# Shaping a minibinder for the surface of RidA

A tryptophan sits midway along a helix of RidA, an enamine deaminase from Pseudonocardiaceae. Small and acidic residues share that helix, and a proline-bearing loop lies nearby. Together they form the heart of the site for a 64-residue minibinder.

Target sequence: MGNITRINPPELHKTPGYHHITVAETGRTAYLAGQCPLDKEGNVVEGGLHAQIEAVAANALTALAAVGAKPSDVVRTHIYVVSTDGVSLGDAWAKLNESVIAEAFTTASTLLGVAQLGFSGQLIEVDLTAALP

Starting binder: GRRRYYYRYVYFYDLEEKELIPFWSSRDYDDDVENSVDIPPVKMRGRPYLLIAVTVVADDDDDQ

Co-folded model of the target and the binder:
């Protein structure tokens, strides 16, 4: 990753795996639409939060591959979880960091609990931005 | 009356560095207050952590 630098200044709080700052050199940037836990027919997958995270991760990996990007090329994440409780937010963060796109979450990341997402029964949505080689 | 506050704190505990990392906190958390939940250890990109949740109850008897 010669074109991507990740920085945690010692003056900022310790994090559970992400970096406070990601710097990408000038080049092409891919902005992915928010990835949802849908199958190809547009249905939210069954099985609750963990199954939905696996589906989002697989969909995100597919979208990244379509532009020749790997999870390690991701320079910004936004993660939206339907939740009012930090345990479910932490569970989602941990599961994403165990997923097929786990390497994406070393970068600058924002994780939010939200009241609702766009599809009935949807519990998670993930936005990714990648720096292309 | 009497006012009861539920304070919830969530941490990741880094098992290698033996450090507690604050992750999330809230005040007035009453709907989802439960007994402590045992969450299995996780490996986040190969590094082991515990996800720890603590709920603390405080009463305010003099708030009239």
């Amino acid at each position: 990753m010669g074109n991507i630098t990740r920085i945690n200044p010692p003056e900022l709080h310790k994090t559970p795996g992400y970096h406070h700052i990601t710097v990408a050199e000038t080049g092409r940037t891919a902005y992915l639409a928010g990835q949802c836990p849908l199958d190809k027919e547009g249905n939210v997958v069954e099985g609750g939060l963990h199954a939905q995270i696996e589906a989002v991760a697989a969909n995100a990996l597919t979208a990244l591959a379509a532009v020749g990007a790997k999870p390690s090329d991701v320079v910004r994440t936004h993660i939206y979880v339907v939740s009012t409780d930090g345990v479910s937010l932490g569970d989602a963060w941990a599961k994403l960091n165990e997923s097929v796109i786990a390497e994406a979450f070393t970068t600058a990341s924002t994780l939010l609990g939200v009241a609702q997402l766009g599809f009935s029964g949807q519990l998670i949505e993930v936005d990714l931005t990648a720096a292309l080689p | 009356g009497r006012r009861r506050y539920y304070y919830r704190y969530v941490y990741f505990y880094d098992l290698e560095e033996k450090e507690l990392i604050p992750f999330w906190s809230s005040r007035d958390y009453d709907d989802d207050v439960e007994n402590s939940v045992d969450i299995p250890p996780v490996k986040m990109r190969g590094r082991p952590y515990l996800l720890i949740a603590v709920t603390v109850v405080a009463d305010d008897d003099d708030d009239q």

The binder meets the tryptophan, W93, and its surroundings with four strands and a loop. Every structure and binding effect here is computed, not measured. Each round mutates the parent, the best binder so far, and the contacts described are with target residues.

## Round 1: F12P, M44H, R45T

Binder F12 and M44 both rest against target P16, W93 and A94. R45, in the binder's loop, hydrogen-bonds to G17, N97 and A102. Is binding gained or reduced with F12P, M44H and R45T?

Prediction: Sharply reduced.

No reliable complex emerges. Three well-connected side chains change at once, and proline suits strands poorly, so the blame cannot be assigned.

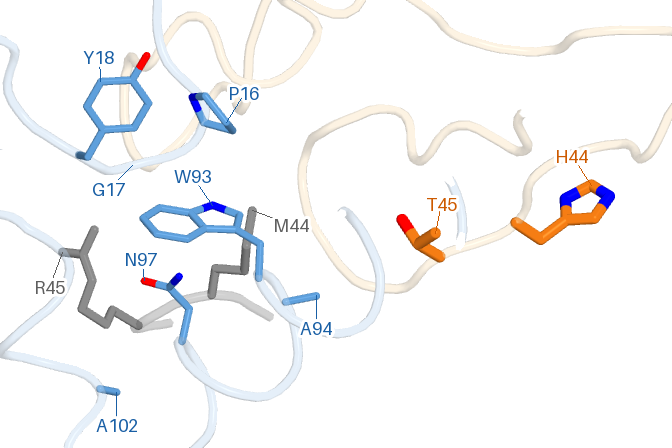
R45T and M44H, overlaid on the parent's pose near target P16, W93 and N97, with old side chains gray, new ones orange and target residues blue. Here and below, any dashes link polar atoms that lie close in one sampled model; some don't hold up in repeat predictions, and the text doesn't count them.

## Round 2: R45T

Besides its hydrogen bonds, binder R45 lies along target A102, E103 and T106. How does R45T alone compare with the parent?

Prediction: It falls far short.

This one mutation leaves the binding mode uncertain. Threonine is probably too short to reach the backbone groups that arginine bonds to.

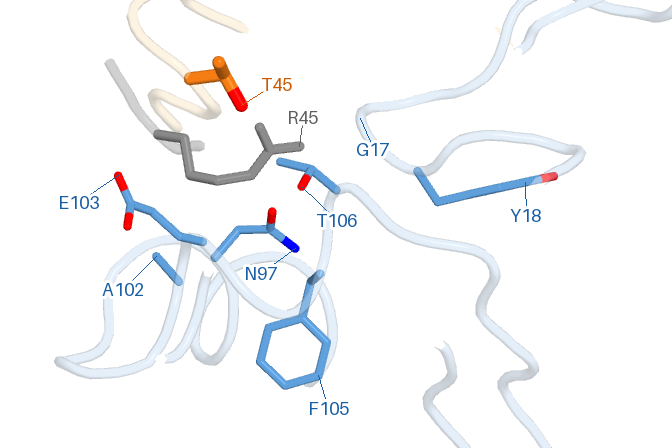
R45T beside target G17, N97, A102, E103 and T106.

## Round 3: A53F

Binder A53, on the fourth strand, just grazes target V87. How would A53F change the interaction?

Prediction: It would weaken it.

The variant has no dependable placement on the target. There may be too little room for a ring beside V87.

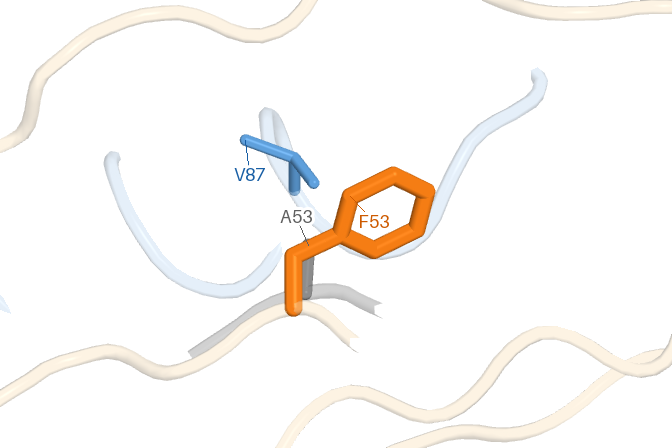
A53F next to target V87.

## Round 4: P40K

Binder P40, on the third strand, makes no lasting contact with the target. What does P40K do to affinity?

Prediction: Affinity increases.

K40 forms a salt bridge with target D91, giving that acid a complementary charge. Losing proline may also help the strand. This variant becomes the parent.

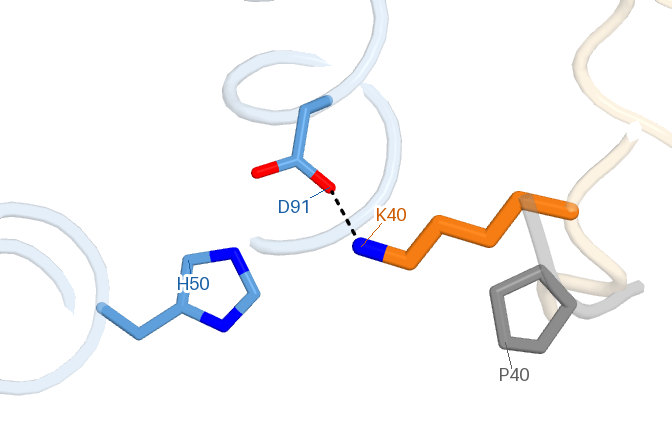
P40K with target H50 and D91.

## Round 5: K18G, F23L, K40R

Binder K18 has no regular partner, F23 covers target L89, G90 and L111, and K40 pairs with D91. Would you keep or drop K18G, F23L and K40R?

Prediction: Drop them; binding suffers.

R40 retains the salt bridge and G18 stays unengaged, but L23 only skims the hydrophobic patch. Binder R8 also loses its bridge to target D85. Thinner packing is a plausible cause, though not an isolated one.

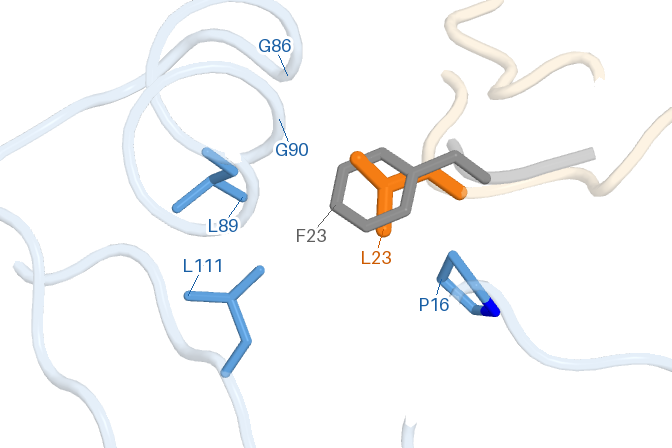
F23L among target P16, G86, L89, G90 and L111.

## Round 6: R8Q, K40R, L51V

Binder R8 pairs with target D85, K40 pairs with D91, and L51 lies over G90 and D91. Is binding gained or reduced with R8Q, K40R and L51V?

Prediction: Reduced.

R40 again holds D91, but Q8 gives up its salt bridge and V51 merely brushes A94. Contacts with target E98 also thin out. The lost charge pair and the shorter side chain could both contribute.

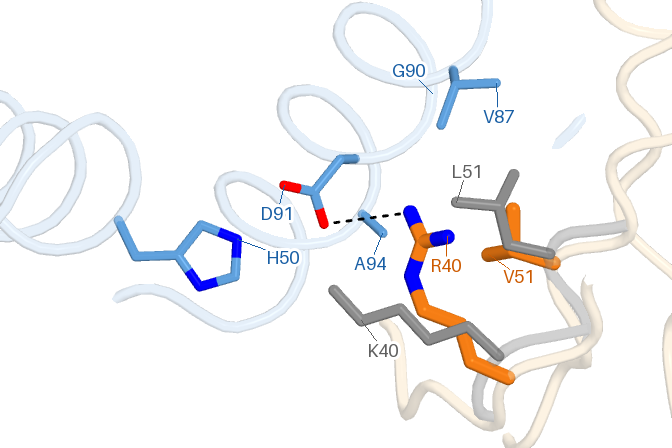
K40R and L51V near target G90, D91 and A94.

## Round 7: F23Y, K43N, R45S

Binder F23 sits on target L89, G90 and L111, K43 leans on E98, and R45 bonds to G17, N97 and E98. How does the variant with F23Y, K43N and R45S compare with the parent?

Prediction: It falls well short.

No convincing docked structure results. Given round 2, shortening R45 is the leading suspect.

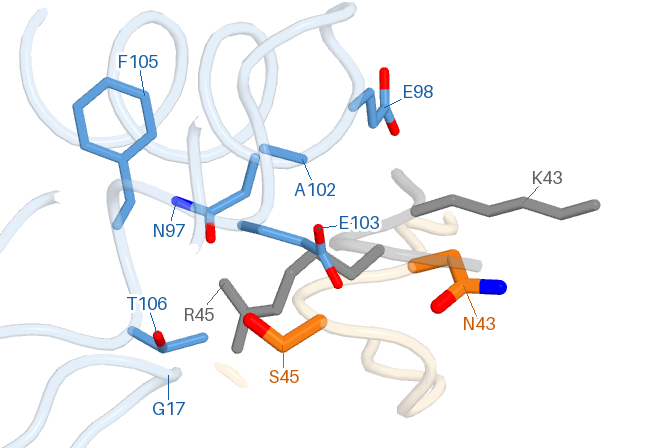
R45S and K43N near target G17, N97, E98 and T106.

## Round 8: I21S, M44I, V56K

Binder I21 rests on the target's K14, T15 and P16. M44 touches P16, W93, A94 and N97, while V56 has no stable contact. How would I21S, M44I and V56K change the interaction?

Prediction: They would strengthen it.

S21 hydrogen-bonds to the backbone of K14 and T15, which suggests a small polar residue suits this loop. I44 keeps P16 and N97, and K56 finds no partner. Binder P22 and Y49 pick up target H13 and P16, respectively. The credit can't be divided, and all three mutations carry forward.

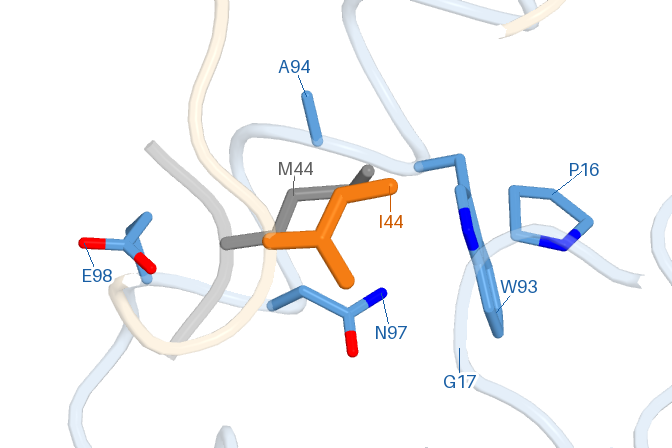
M44I among target P16, W93, A94 and N97.

## Round 9: Y6V, D38S, A53G

Binder Y6 and D38 make no consistent contact, and A53 grazes target V87. What do Y6V, D38S and A53G do to affinity?

Prediction: Affinity increases.

S38 and G53 lightly touch V87, and V6 remains uninvolved. Binder V10 regains V87, a contact lost in round 8, and W24 meets target L89. Smaller side chains may let the sheet settle closer, and removing a negative charge may help near this acidic helix. All three join the parent.

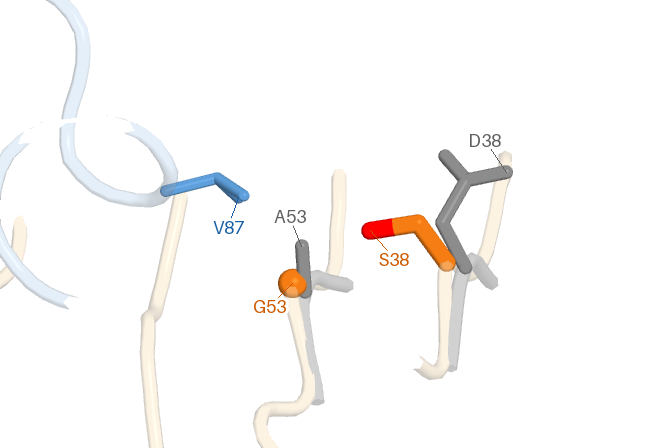
A53G and D38S around target V87.

## Round 10: V10L, V42N, L51F

Binder V10 sits against target G86 and V87, V42 against A94, and L51 against G90 and D91. Would you keep or drop V10L, V42N and L51F?

Prediction: Drop them; binding suffers badly.

L10 and N42 make only glancing contact, and F51 shifts to A94. Two larger residues and a polar one probably spoil the close fit along the helix.

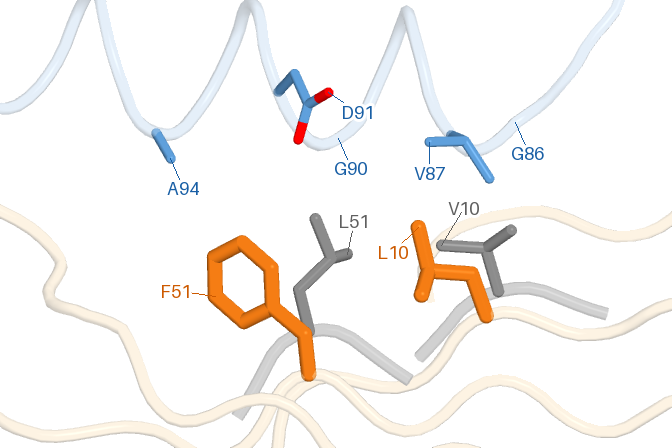
L51F and V10L along target G86, V87, G90, D91 and A94.

## Round 11: F12Y, L20Y, L51S

Binder F12 spans target P16, G90 and W93, L20 brushes K14, and L51 covers G90 and D91. Is binding gained or reduced with F12Y, L20Y and L51S?

Prediction: Greatly reduced.

Y12 hydrogen-bonds to the G90 backbone but leaves W93, and Y20 still only brushes K14. S51 loses contact, and the bridge from binder K40 to D91 disappears. The new hydrogen bond apparently cannot repay these losses.

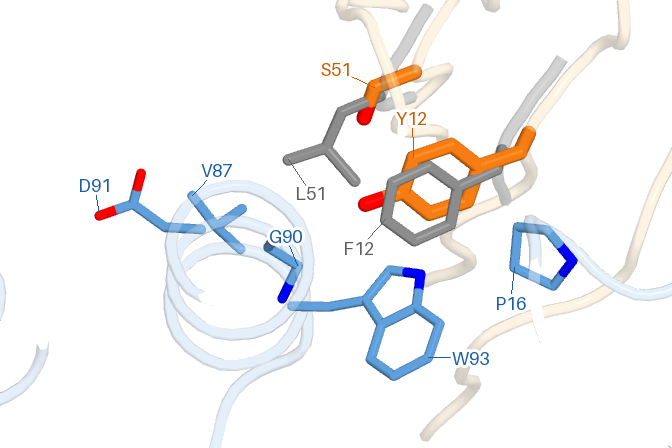
F12Y and L51S near target P16, G90, D91 and W93.

## Round 12: Y7R

Binder Y7, on the first strand, has no persistent target contact. How does Y7R compare with the parent?

Prediction: It matches the parent closely.

R7 is equally unengaged, so its charge presumably has nothing to act on. The parent keeps Y7.

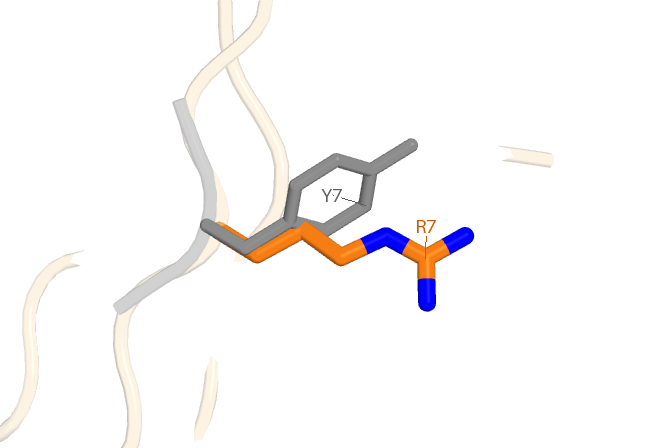
Y7R, with no target residue close enough to draw.

## Round 13: F23Y

Binder F23 now nestles against target L89, G90, W93 and L111. How would F23Y alone change the interaction?

Prediction: It would weaken it.

Y23 gains P16 but loses L111, and its hydroxyl makes no hydrogen bond to the target. This greasy patch seems to prefer a wholly nonpolar ring.

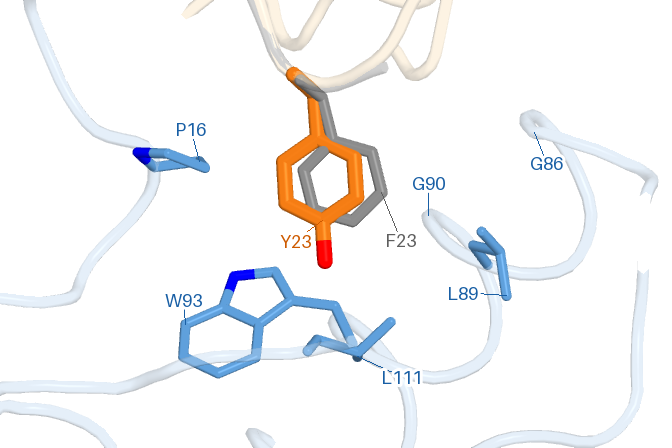
F23Y among target P16, L89, G90, W93 and L111.

## Round 14: S21T, R45E, G53S

Binder S21 bonds to target K14 and T15, R45 bonds to G17, N97 and E98, and G53 lies by V87. What do S21T, R45E and G53S do to affinity?

Prediction: Affinity decreases steeply.

The complex cannot be modelled with confidence. R45E is the likeliest cause, since it removes arginine's side-chain donors and places an acid near target E98 and E103.

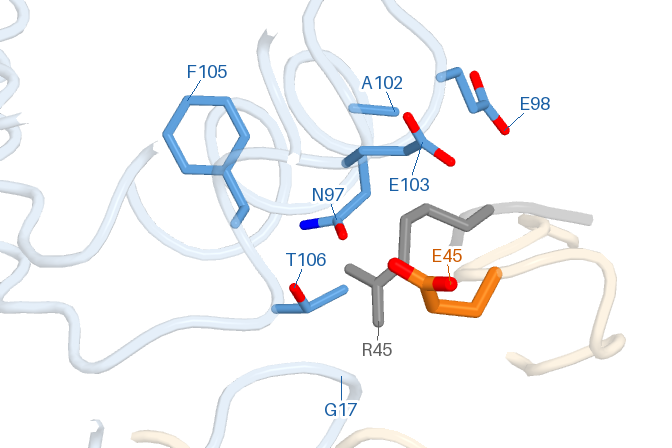
R45E near target G17, N97, E98 and E103.

## Round 15: S21I, G53A, A58G

Binder S21 bonds to the target's loop backbone, G53 grazes V87, and A58 sits unengaged in a loop. Would you keep or drop S21I, G53A and A58G?

Prediction: Drop them; binding suffers.

I21 touches the loop without hydrogen bonds, while A53 and G58 contact much what their predecessors did. Binder P22 loses target H13, and F23 loses W93. This fits a useful role for S21 without proving it.

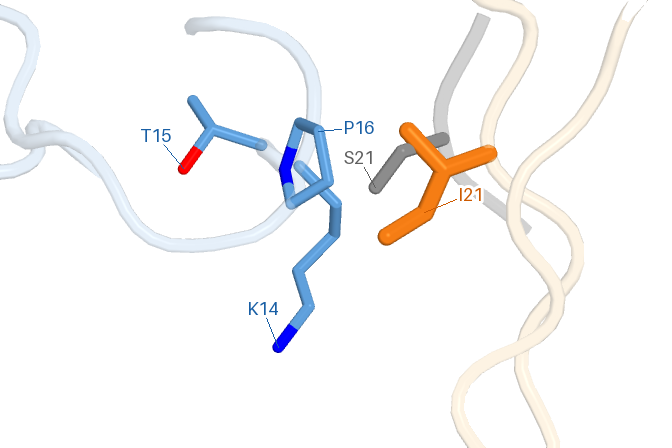
S21I against target K14, T15 and P16.

## Round 16: S26A

Binder S26, on the second strand, has no regular target partner. Is binding gained or reduced with S26A?

Prediction: Neither; it is about the same.

A26 makes no contact either, so the hydroxyl appears dispensable. The parent keeps S26.

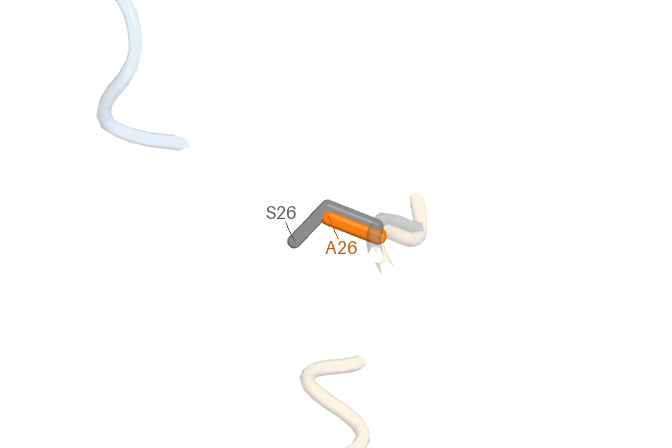
S26A, with no target residue near enough to show.

## Round 17: F12M, I44V, R45K

Binder F12 touches target P16, G90 and W93, I44 touches P16 and N97, and R45 reaches from G17 to T106. How does the variant with F12M, I44V and R45K compare with the parent?

Prediction: It falls far short.

No trustworthy binding mode remains. Lysine preserves the charge but not arginine's flat array of hydrogen-bond donors, which may be decisive. The other two mutations could also matter.

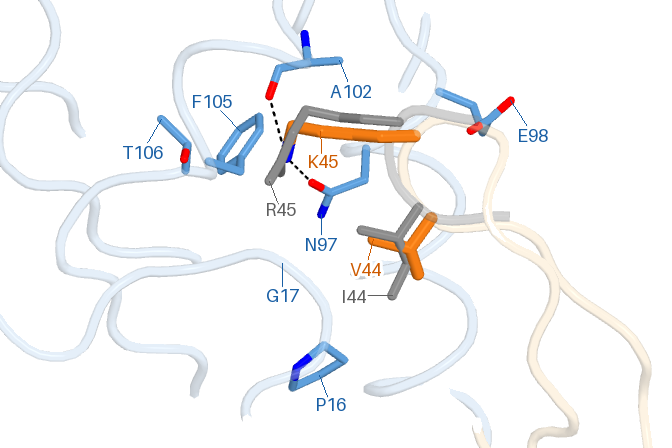
R45K and I44V near target P16, G17, N97 and T106.

## What this target wants

The best design comes from round 9 and carries Y6V, I21S, D38S, P40K, M44I, A53G and V56K. It is predicted to bind far better than the start, with a confidently modelled interface.

Final binder: GRRRYVYRYVYFYDLEEKELSPFWSSRDYDDDVENSVSIKPVKIRGRPYLLIGVTKVADDDDDQ

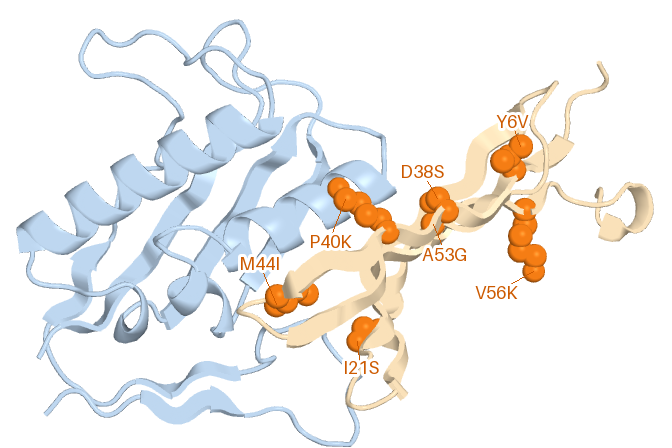
The final complex, with the target pale blue, the binder pale orange and side chains that differ from the start as orange spheres.

The predictions favor arginine at binder position 45, bonding to target G17, N97 and E98. Every variant that replaces it fares far worse, although only threonine is tested alone.

They also favor closely fitted nonpolar side chains. Binder F12 and F23 flank target G90 and W93, while V10, V42 and L51 follow the helix, whose glycines and alanine leave room for a close approach. Binder I44 covers target P16 and N97. At the edges, lysine at 40 complements target D91, and serine at 21 appears to suit the backbone of K14 and T15.

The predictions argue against bulk at binder position 53 and a hydroxyl on the ring at 23. More tentatively, since those mutations come in groups, they discourage resizing V10 or L51 and making F12 or V42 more polar. The substitutions tried at positions 7 and 26, away from the target, bring no computed benefit.